# Side-chain changes in a minibinder against ExsC

The target is the transcriptional anti-antiactivator ExsC from Pseudomonas aeruginosa.

Target sequence: MDLTSKVNRLLAEFAGRIGLPSLSLDEEGMASLLFDEQVGVTLLLLAERERLLLEADVAGIDVLGEGIFRQLASFNRHWHRFDLHFGFDELTGKVQLYAQILAAQLTLECFEATLANLLDHAEFWQRLLPCDSDREAVAAVGMRV

Starting binder sequence: VSEEDEEEELRREVERKIAAASSAEETFEAQRQILEIFEEESDDDDRLERLRRILLEFMAALA

Predicted complex (target, then binder):
């Protein structure tokens, strides 16, 4: 069974457990989910690297101060503590938190545990990092500067 | 009286709660609980922002 078919079987089983009618990879190897109307997660199959990438949206790049970027890089230095690391997607303007699952280790249990860990951390970081609405309100008032 | 004294007290409170944790996961959970309490109880946006900076420093320094 090829890797795409394996992942699509896993995603169909996962969808059934959480009450979704269906979930599968598109032609680009991607699928998107929104948890609790708050945390967007993109699944990306890296077939050539034999792994599934889970990408959680955390913040906008434009709202981060200079020191925050350095602190996120410092977190990445210790990525192994949670098996998570940050990335900055300049095309979408988003700060994302990433988890990976090797194809050889890909089971429904591993996927669910990895996703739960990712969601817990992403929700925390969304609350910890600055948000656009607060900065836009401050910027509108600060225009009188 | 001093904002530096208030920030140092807040930092010590965070350190005490984190020091009780025996794993990275427990440290993460302690920080999440601290933030939840402050968000529910605080109407002081400056104090909440100082907490966020302190928590970010601790998460960045986790080894």
């Amino acid at each position: 069974m090829d890797l795409t078919s394996k992942v699509n079987r896993l995603l169909a089983e996962f969808a059934g457990r959480i009450g979704l009618p269906s979930l599968s990879l598109d032609e680009e190897g991607m699928a998107s989910l929104l948890f609790d109307e708050q945390v967007g997660v993109t699944l990306l199959l890296l077939a050539e690297r034999e792994r599934l990438l889970l990408e959680a949206d955390v913040a906008g790049i434009d709202v981060l101060g200079e020191g925050i970027f350095r602190q996120l890089a410092s977190f990445n230095r210790h990525w192994h503590r949670f098996d998570l690391h940050f990335g900055f997607d300049e095309l979408t303007g988003k700060v994302q938190l990433y988890a990976q699952i090797l194809a050889a280790q890909l089971t429904l249990e591993c996927f669910e545990a990895t996703l739960a860990n990712l969601l817990d951390h992403a929700e925390f970081w969304q609350r910890l990092l600055p948000c656009d609405s607060d900065r836009e309100a401050v910027a509108a008032v600060g225009m009188r500067v | 009286v001093s904002e530096e004294d208030e920030e140092e007290e807040l930092r010590r409170e965070v350190e005490r709660k984190i020091a009780a944790a025996s794993s990275a996961e427990e440290t993460f959970e302690a920080q999440r609980q601290i933030l939840e309490i402050f968000e529910e109880e605080s109407d002081d946006d400056d104090r909440l922002e100082r907490l966020r900076r302190i928590l970010l420093e601790f998460m960045a320094a986790l080894a």

Every structure and binding outcome described here comes from prediction, and none has been measured.

## Around the target's Phe82 and Arg81

The first step, F28Y in the binder's second helix, is predicted to give a poorer binder than the starting design, which remains the incumbent. The binder's Phe28 lies against the target's Phe82, Asp120, His121 and Phe124. Tyrosine keeps these neighbours and adds hydrogen bonds to Asp120, while the binder's Gln31 loses contact with Phe124. The new bonds may not repay the cost of taking a hydroxyl out of water.

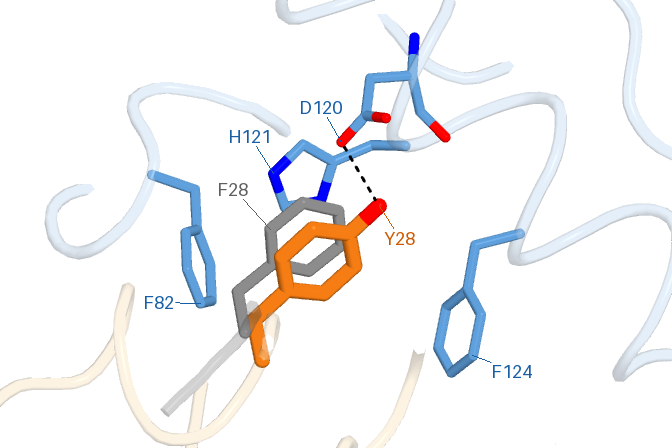
F28Y is shown with the old side chain in gray, the new one in orange, and the target's Phe82, Asp120, His121 and Phe124 in blue. Only one of the repeated predictions is pictured each time, with dashes for its possible hydrogen bonds; the description keeps to bonds found in a majority of the models.

With A63D, engagement with the target likely remains steady, and the change is not kept. The binder's terminal alanine only grazes the target's Arg81, whereas aspartate forms a salt bridge with it. An ion pair at a mobile chain end may be worth little.

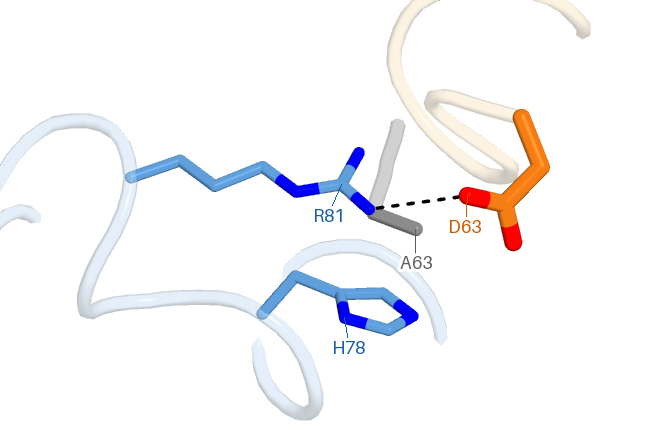
A63D is shown near the target's His78 and Arg81, with the old binder laid onto the new pose.

The change A24M seems not to matter for predicted binding and is also set aside. The binder's Ala24, in the second helix, already touches the target's Phe82. Methionine extends the contact to Arg81, but the extra reach brings no evident benefit.

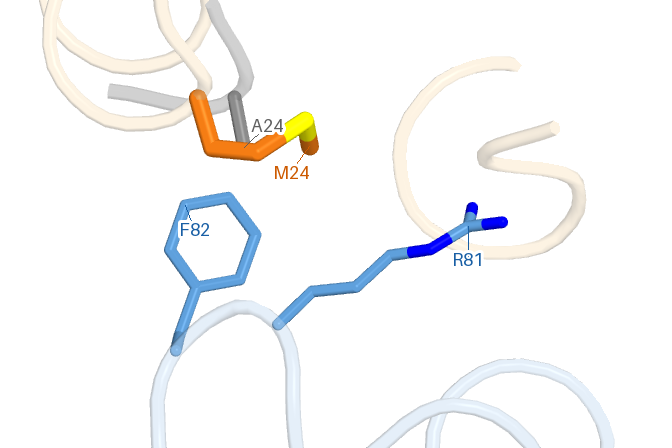
A24M is shown beside the target's Arg81 and Phe82.

## The target's Arg127 and the binder's tail

Together, E36D and A63P are predicted to stabilize binding, and this variant becomes the incumbent. In the binder's second helix, Asp36 keeps the glutamate's salt bridge to the target's Arg127 with a shorter side chain. At the tail, Pro63 turns a glancing contact with the target's Arg81 into a backbone hydrogen bond. Both new residues are less flexible, which could lower the cost of ordering them, but neither is tested alone.

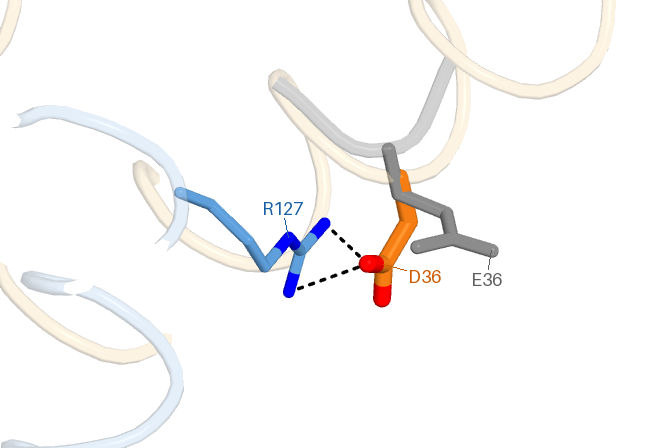
E36D is shown with the target's Arg127.

The variant carrying R52K and L62I is expected to keep about the incumbent's affinity and is not adopted. In the binder's third helix, Lys52 reproduces the arginine's hydrogen bond to the backbone of the target's Arg127 and its contact with Leu128. In the tail, Ile62 trades the target's Phe82 for Phe75, His78 and Arg81, with a backbone hydrogen bond to the last.

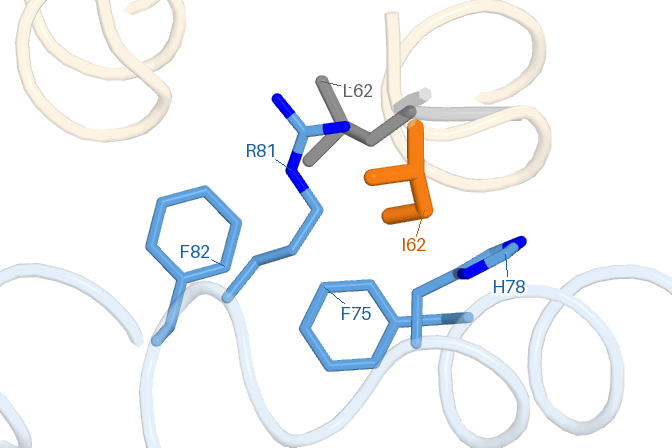
L62I is shown among the target's Phe75, His78, Arg81 and Phe82.

## The helices facing the target's Phe124 and Trp125

A binder bearing F28Y, R32K, R47D and L62I is modelled to engage about as tightly as the incumbent, which stays. Tyr28 again hydrogen bonds to the target's Asp120, and Lys32 preserves the arginine's contacts with Asp120 and Phe124. Binder position 47 has no stable contact in either form, while Ile62 shifts from the target's Phe82 to His78 and Arg81. Since F28Y alone is unfavorable, its companions may compensate, although the background has also changed.

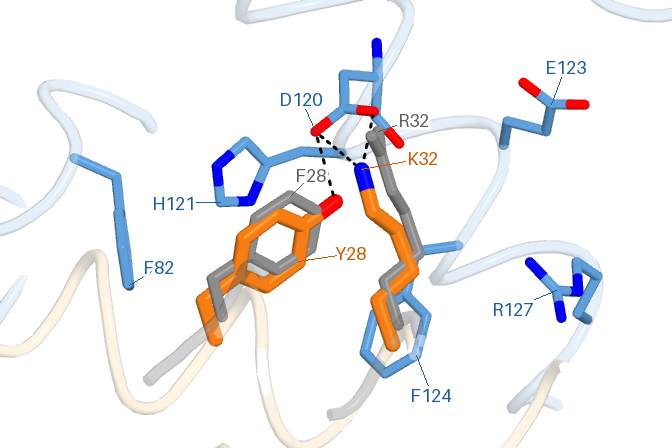
F28Y and R32K are shown with the target's Phe82, Asp120, His121 and Phe124.

Against the incumbent, F28Y with F58E is predicted to leave a far poorer binder, and the pair is dropped. No reliable bound arrangement emerges, so new contacts cannot be read. The binder's Phe58 has no lasting contact with the target, and a charge there might instead disturb packing among the binder's own helices.

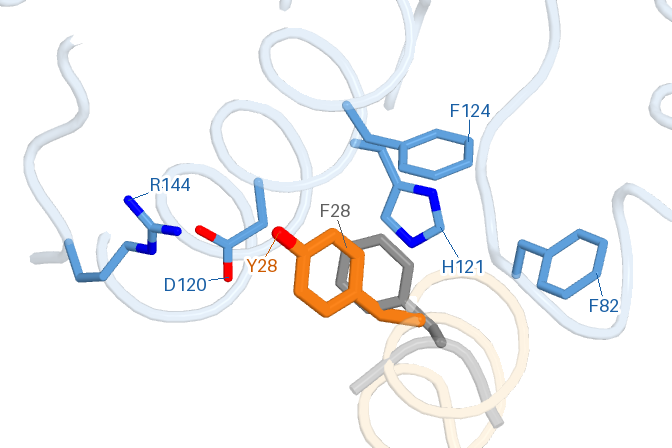
F28Y is shown with the target's Phe82, Asp120, His121, Phe124 and Arg144.

With R53L, in the third helix, engagement likely fades, so the arginine is retained. Neither side chain touches the target consistently. Elsewhere, the binder's Leu62 leaves the target's Phe82, and its Ala60 gains a backbone hydrogen bond to the target's Phe75. These shifts do not clearly explain the loss.

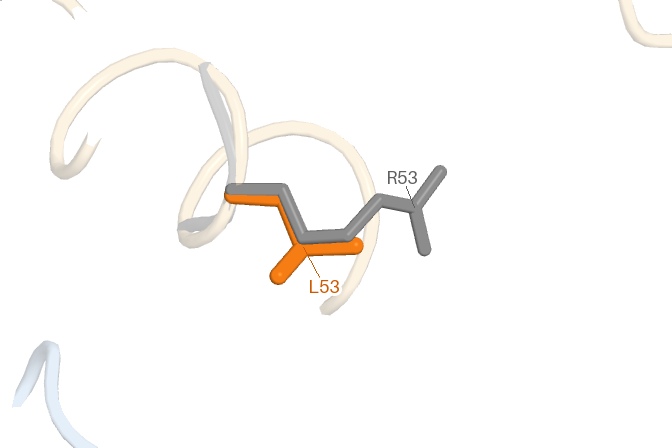
R53L is shown on the binder, with no target residue close enough to be drawn.

Combining E29K, R32V, R52Y and L55W seems to hurt predicted binding severely, and none is kept. The variant cannot be placed on the target with confidence. Although it removes a likely repulsion between the binder's Glu29 and the target's Asp120, it also removes the arginines that bond to Asp120 and the backbone of Arg127. Tryptophan may be too large where the binder's Leu55 meets the target's Phe124 and Leu128, but the causes cannot be separated.

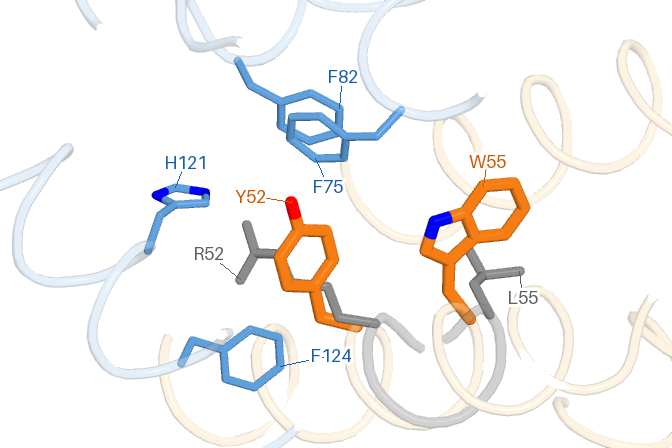
R52Y and L55W are shown with the target's Phe75, Phe82, His121 and Phe124, the old binder overlaid on the new pose.

The next step, R32K, E49D, L56I and M59F, is computed to destabilize binding, and the incumbent stands. Binder positions 32 and 49 lose their salt bridges to the target's Asp120 and Arg135, respectively. In the third helix, Ile56 exchanges the target's Leu129 for Leu128, and Phe59 exchanges the target's Phe124 for Phe75. Either the lost ion pairs or a rigid ring replacing a pliable methionine could contribute.

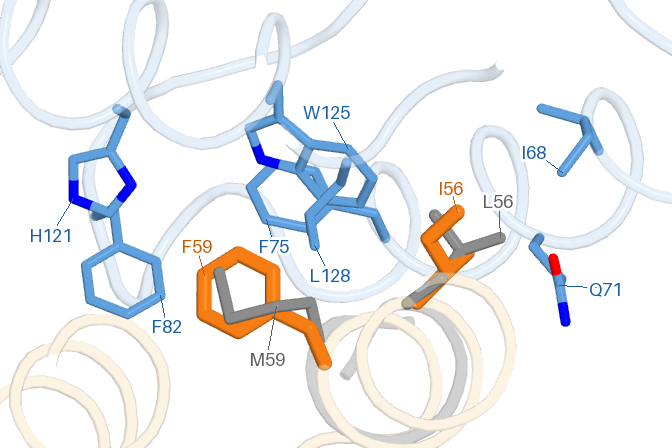
L56I and M59F are shown with the target's Gln71, Phe75, Phe82, Trp125 and Leu128.

The variant with F28S and R32M is expected to lose much of its affinity and is discarded. Its placement on the target is uncertain. Serine cannot fill the space of the binder's Phe28 among the target's aromatic rings, and methionine cannot form a salt bridge with the target's Asp120. Loss of the ring is a plausible cause, though it is not isolated.

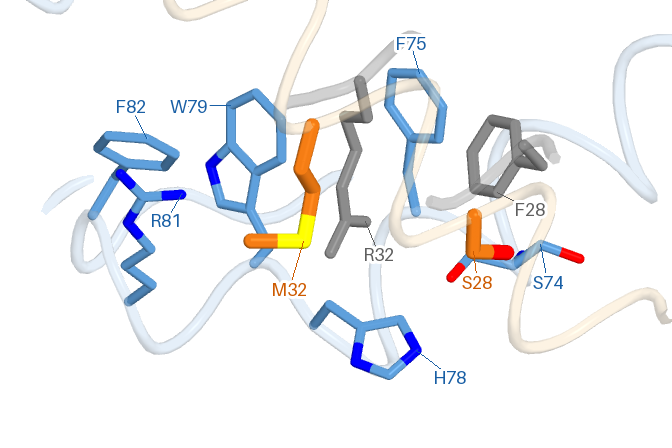
R32M and F28S are shown with the target's Phe75, His78, Trp79, Arg81 and Phe82, the old binder overlaid on the new pose.

A binder bearing F28Y and D36Y is predicted to hold the target about as tightly as the incumbent and does not replace it. Tyr28 now leaves the target's Asp120, reaches Phe75 and hydrogen bonds to His121 and Trp125. The binder's Tyr36 gives up the salt bridge to rest against the target's Phe124 and Arg127, while its Ala24 and Leu56 lose contacts. Gains and losses appear to cancel in this shifted arrangement.

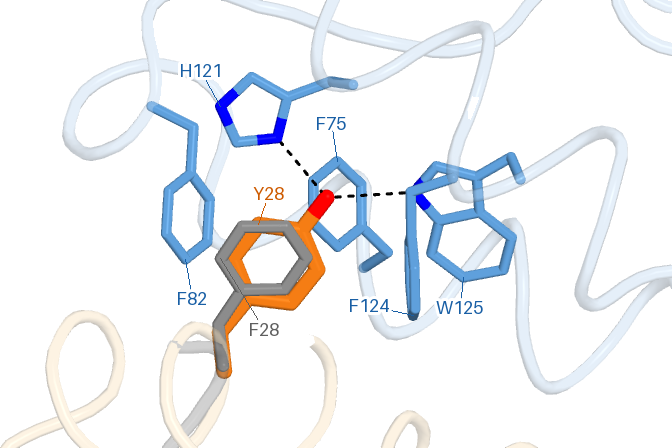
F28Y is shown among the target's Phe75, Phe82, His121, Phe124 and Trp125, with the old binder laid onto the new pose.

## The margins of the aromatic patch

Taken together, A24W, Q31I, L35Y and P63Q are predicted to make a far poorer binder and are rejected. The bulky Trp24 adds contacts with the target's Phe75 and His78, including a hydrogen bond to the histidine. However, binder positions 31 and 35 both leave the target's Phe124, and Gln63 lacks the proline's backbone bond to the target's Arg81. Added contact at the edge apparently cannot offset these losses.

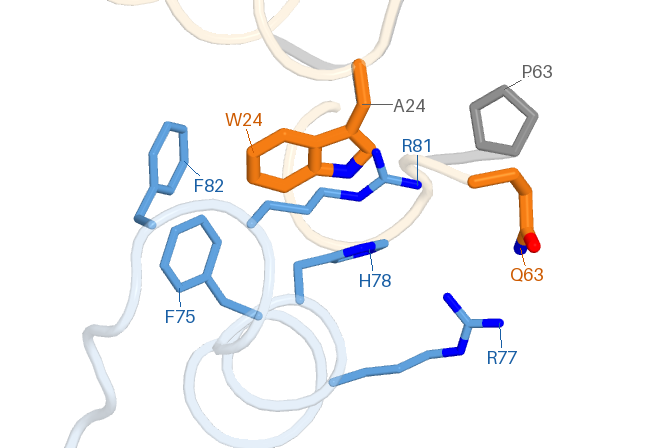
A24W and P63Q are shown with the target's Phe75, Arg77, His78, Arg81 and Phe82, the old binder overlaid on the new pose.

With E25Y, in the second helix, engagement likely weakens, and the glutamate stays. Both side chains merely brush the target's Phe82, and the binder's Met59 gains contact with the target's Phe75. The contacts do not account for this result.

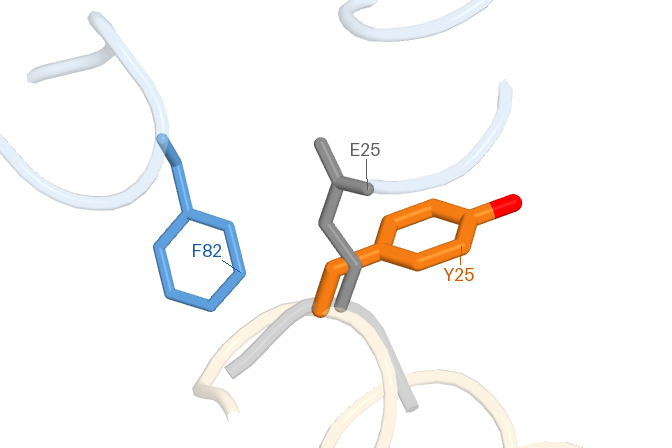
E25Y is shown near the target's Phe82.

The set K17Q, Q31L, R32K and L62I seems to help predicted binding, and all four enter the incumbent. Leu31 settles against the target's Phe124, which glutamine only skimmed, and Lys32 stays on that ring while losing the salt bridge to the target's Asp120. The binder's Ile62 keeps the target's Phe82 and adds a backbone hydrogen bond to Arg81. Position 17, in the first helix, makes no steady contact. A nonpolar leucine on an aromatic face is an attractive explanation, since R32K and L62I appeared earlier in sets that brought no gain, but no variant isolates it.

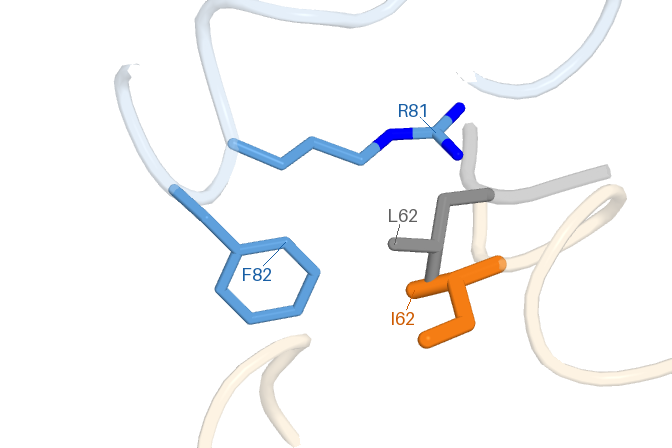
L62I is shown beside the target's Arg81 and Phe82.

## The aromatic core and the target's Leu128

The variant with L31V, E39K, L56T and I62E is expected to lose affinity and is not kept. Val31 still touches the target's Phe124, but Lys39 replaces a salt bridge to the target's Arg127 with a bond to its backbone. Thr56 loses the target's Ile68, and Glu62 leaves the target's Arg81 and Phe82 for His78. Reversing a paired charge and making nonpolar contacts polar may both be costly.

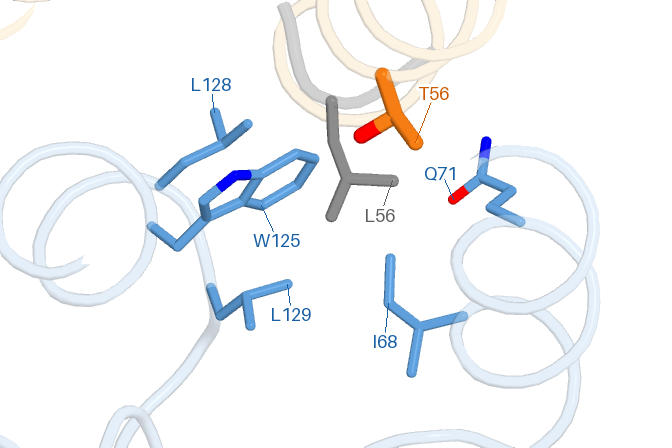
L56T is shown with the target's Ile68, Gln71, Trp125, Leu128 and Leu129.

A binder bearing F28L, D43E, E57Y and M59I is modelled to engage far less tightly than the incumbent, which stays. No dependable complex is obtained. Binder positions 43 and 57 previously had little or no target contact, whereas Phe28 sat among the aromatic rings and Met59 spanned the target's Phe124 and Trp125. Reshaping those two central side chains is therefore the likelier cause.

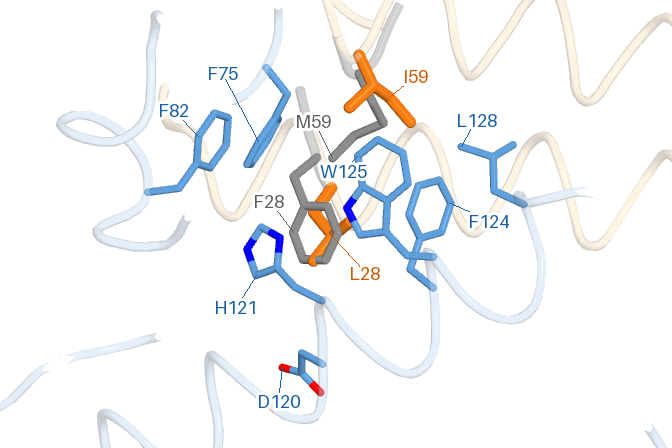
F28L and M59I are shown with the target's Phe82, His121, Phe124 and Trp125.

Against the incumbent, F28Y, K32F, E39G and P63Y are predicted to leave a much poorer binder, again without a trustworthy pose, and are dropped. Glycine removes a salt bridge to the target's Arg127 and may loosen the second helix. The new rings could also crowd the interface, although no single change can be blamed.

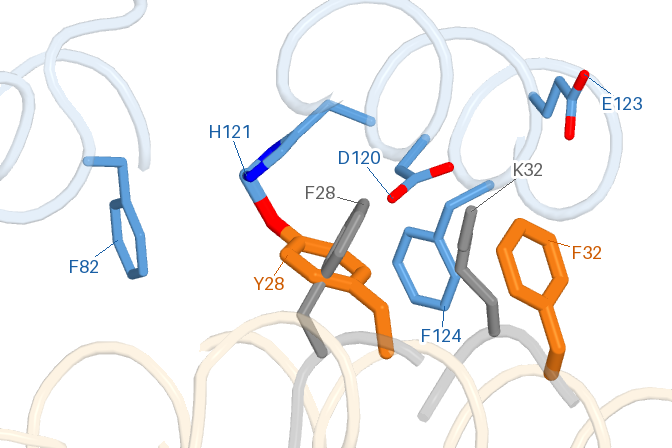
F28Y and K32F are shown with the target's Phe82, Asp120, His121, Glu123 and Phe124, the old binder overlaid on the new pose.

With L56I alone, engagement likely intensifies slightly, and the change is carried forward. Isoleucine retains the leucine's contacts with the target's Gln71 and Trp125 and exchanges Ile68 for Leu128, while the binder's Arg53 loses a hydrogen bond to the backbone of Leu128. Its shape may fit this surface marginally better, which suggests that L56I was not by itself responsible for the earlier loss in the set containing M59F.

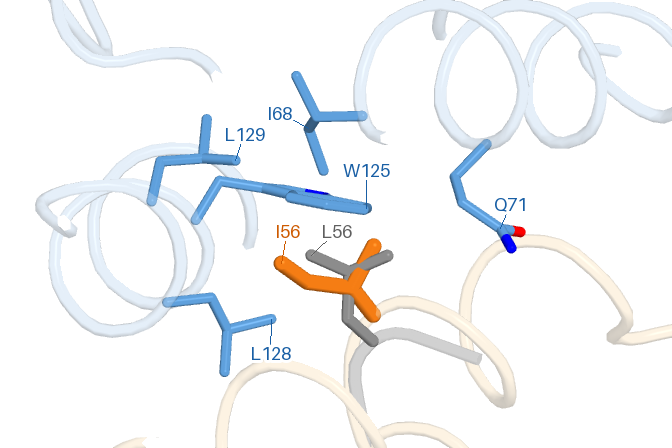
L56I is shown with the target's Ile68, Gln71, Trp125, Leu128 and Leu129.

## The interface as a whole

The best design carries K17Q, Q31L, R32K, E36D, L56I, L62I and A63P. It is predicted to bind far better than the starting design, and its interface is modelled with confidence.

Final binder sequence: VSEEDEEEELRREVERQIAAASSAEETFEALKQILDIFEEESDDDDRLERLRRILIEFMAAIP

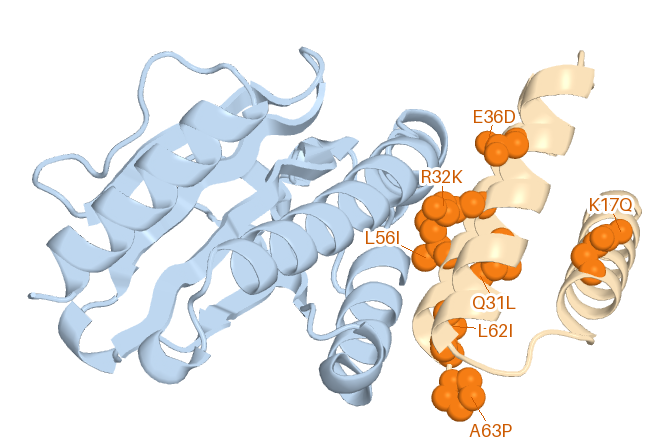
The final complex is shown with the target in pale blue, the binder in pale orange, and side chains that differ from the start as orange spheres.

The predictions favor a binder that covers the target's Phe82, Phe124, Trp125 and Leu128 with closely fitted nonpolar side chains from two helices. Phenylalanine is preferred at binder position 28. Tyrosine there is at best tolerated alongside other changes, and serine and leucine appear only in variants that fare far worse. Around it, the binder's Leu31, Leu35, Leu55, Ile56, Met59 and Ile62 supply nonpolar surface of moderate size.

At the polar rim, the predictions favor acidic residues at binder positions 36 and 39, paired with the target's Arg127, and arginine or lysine at position 52 to reach that residue's backbone. Position 32 likewise accepts arginine or lysine against the target's Phe124, and its salt bridge appears dispensable. They give no support to adding large rings across the interface, making positions 56 and 62 polar, or removing the acid at 39, although most of this evidence comes from combined changes. Positions with little target contact, such as 25 and 53, also call for care, and an extra hydrogen bond or salt bridge does not by itself improve predicted binding.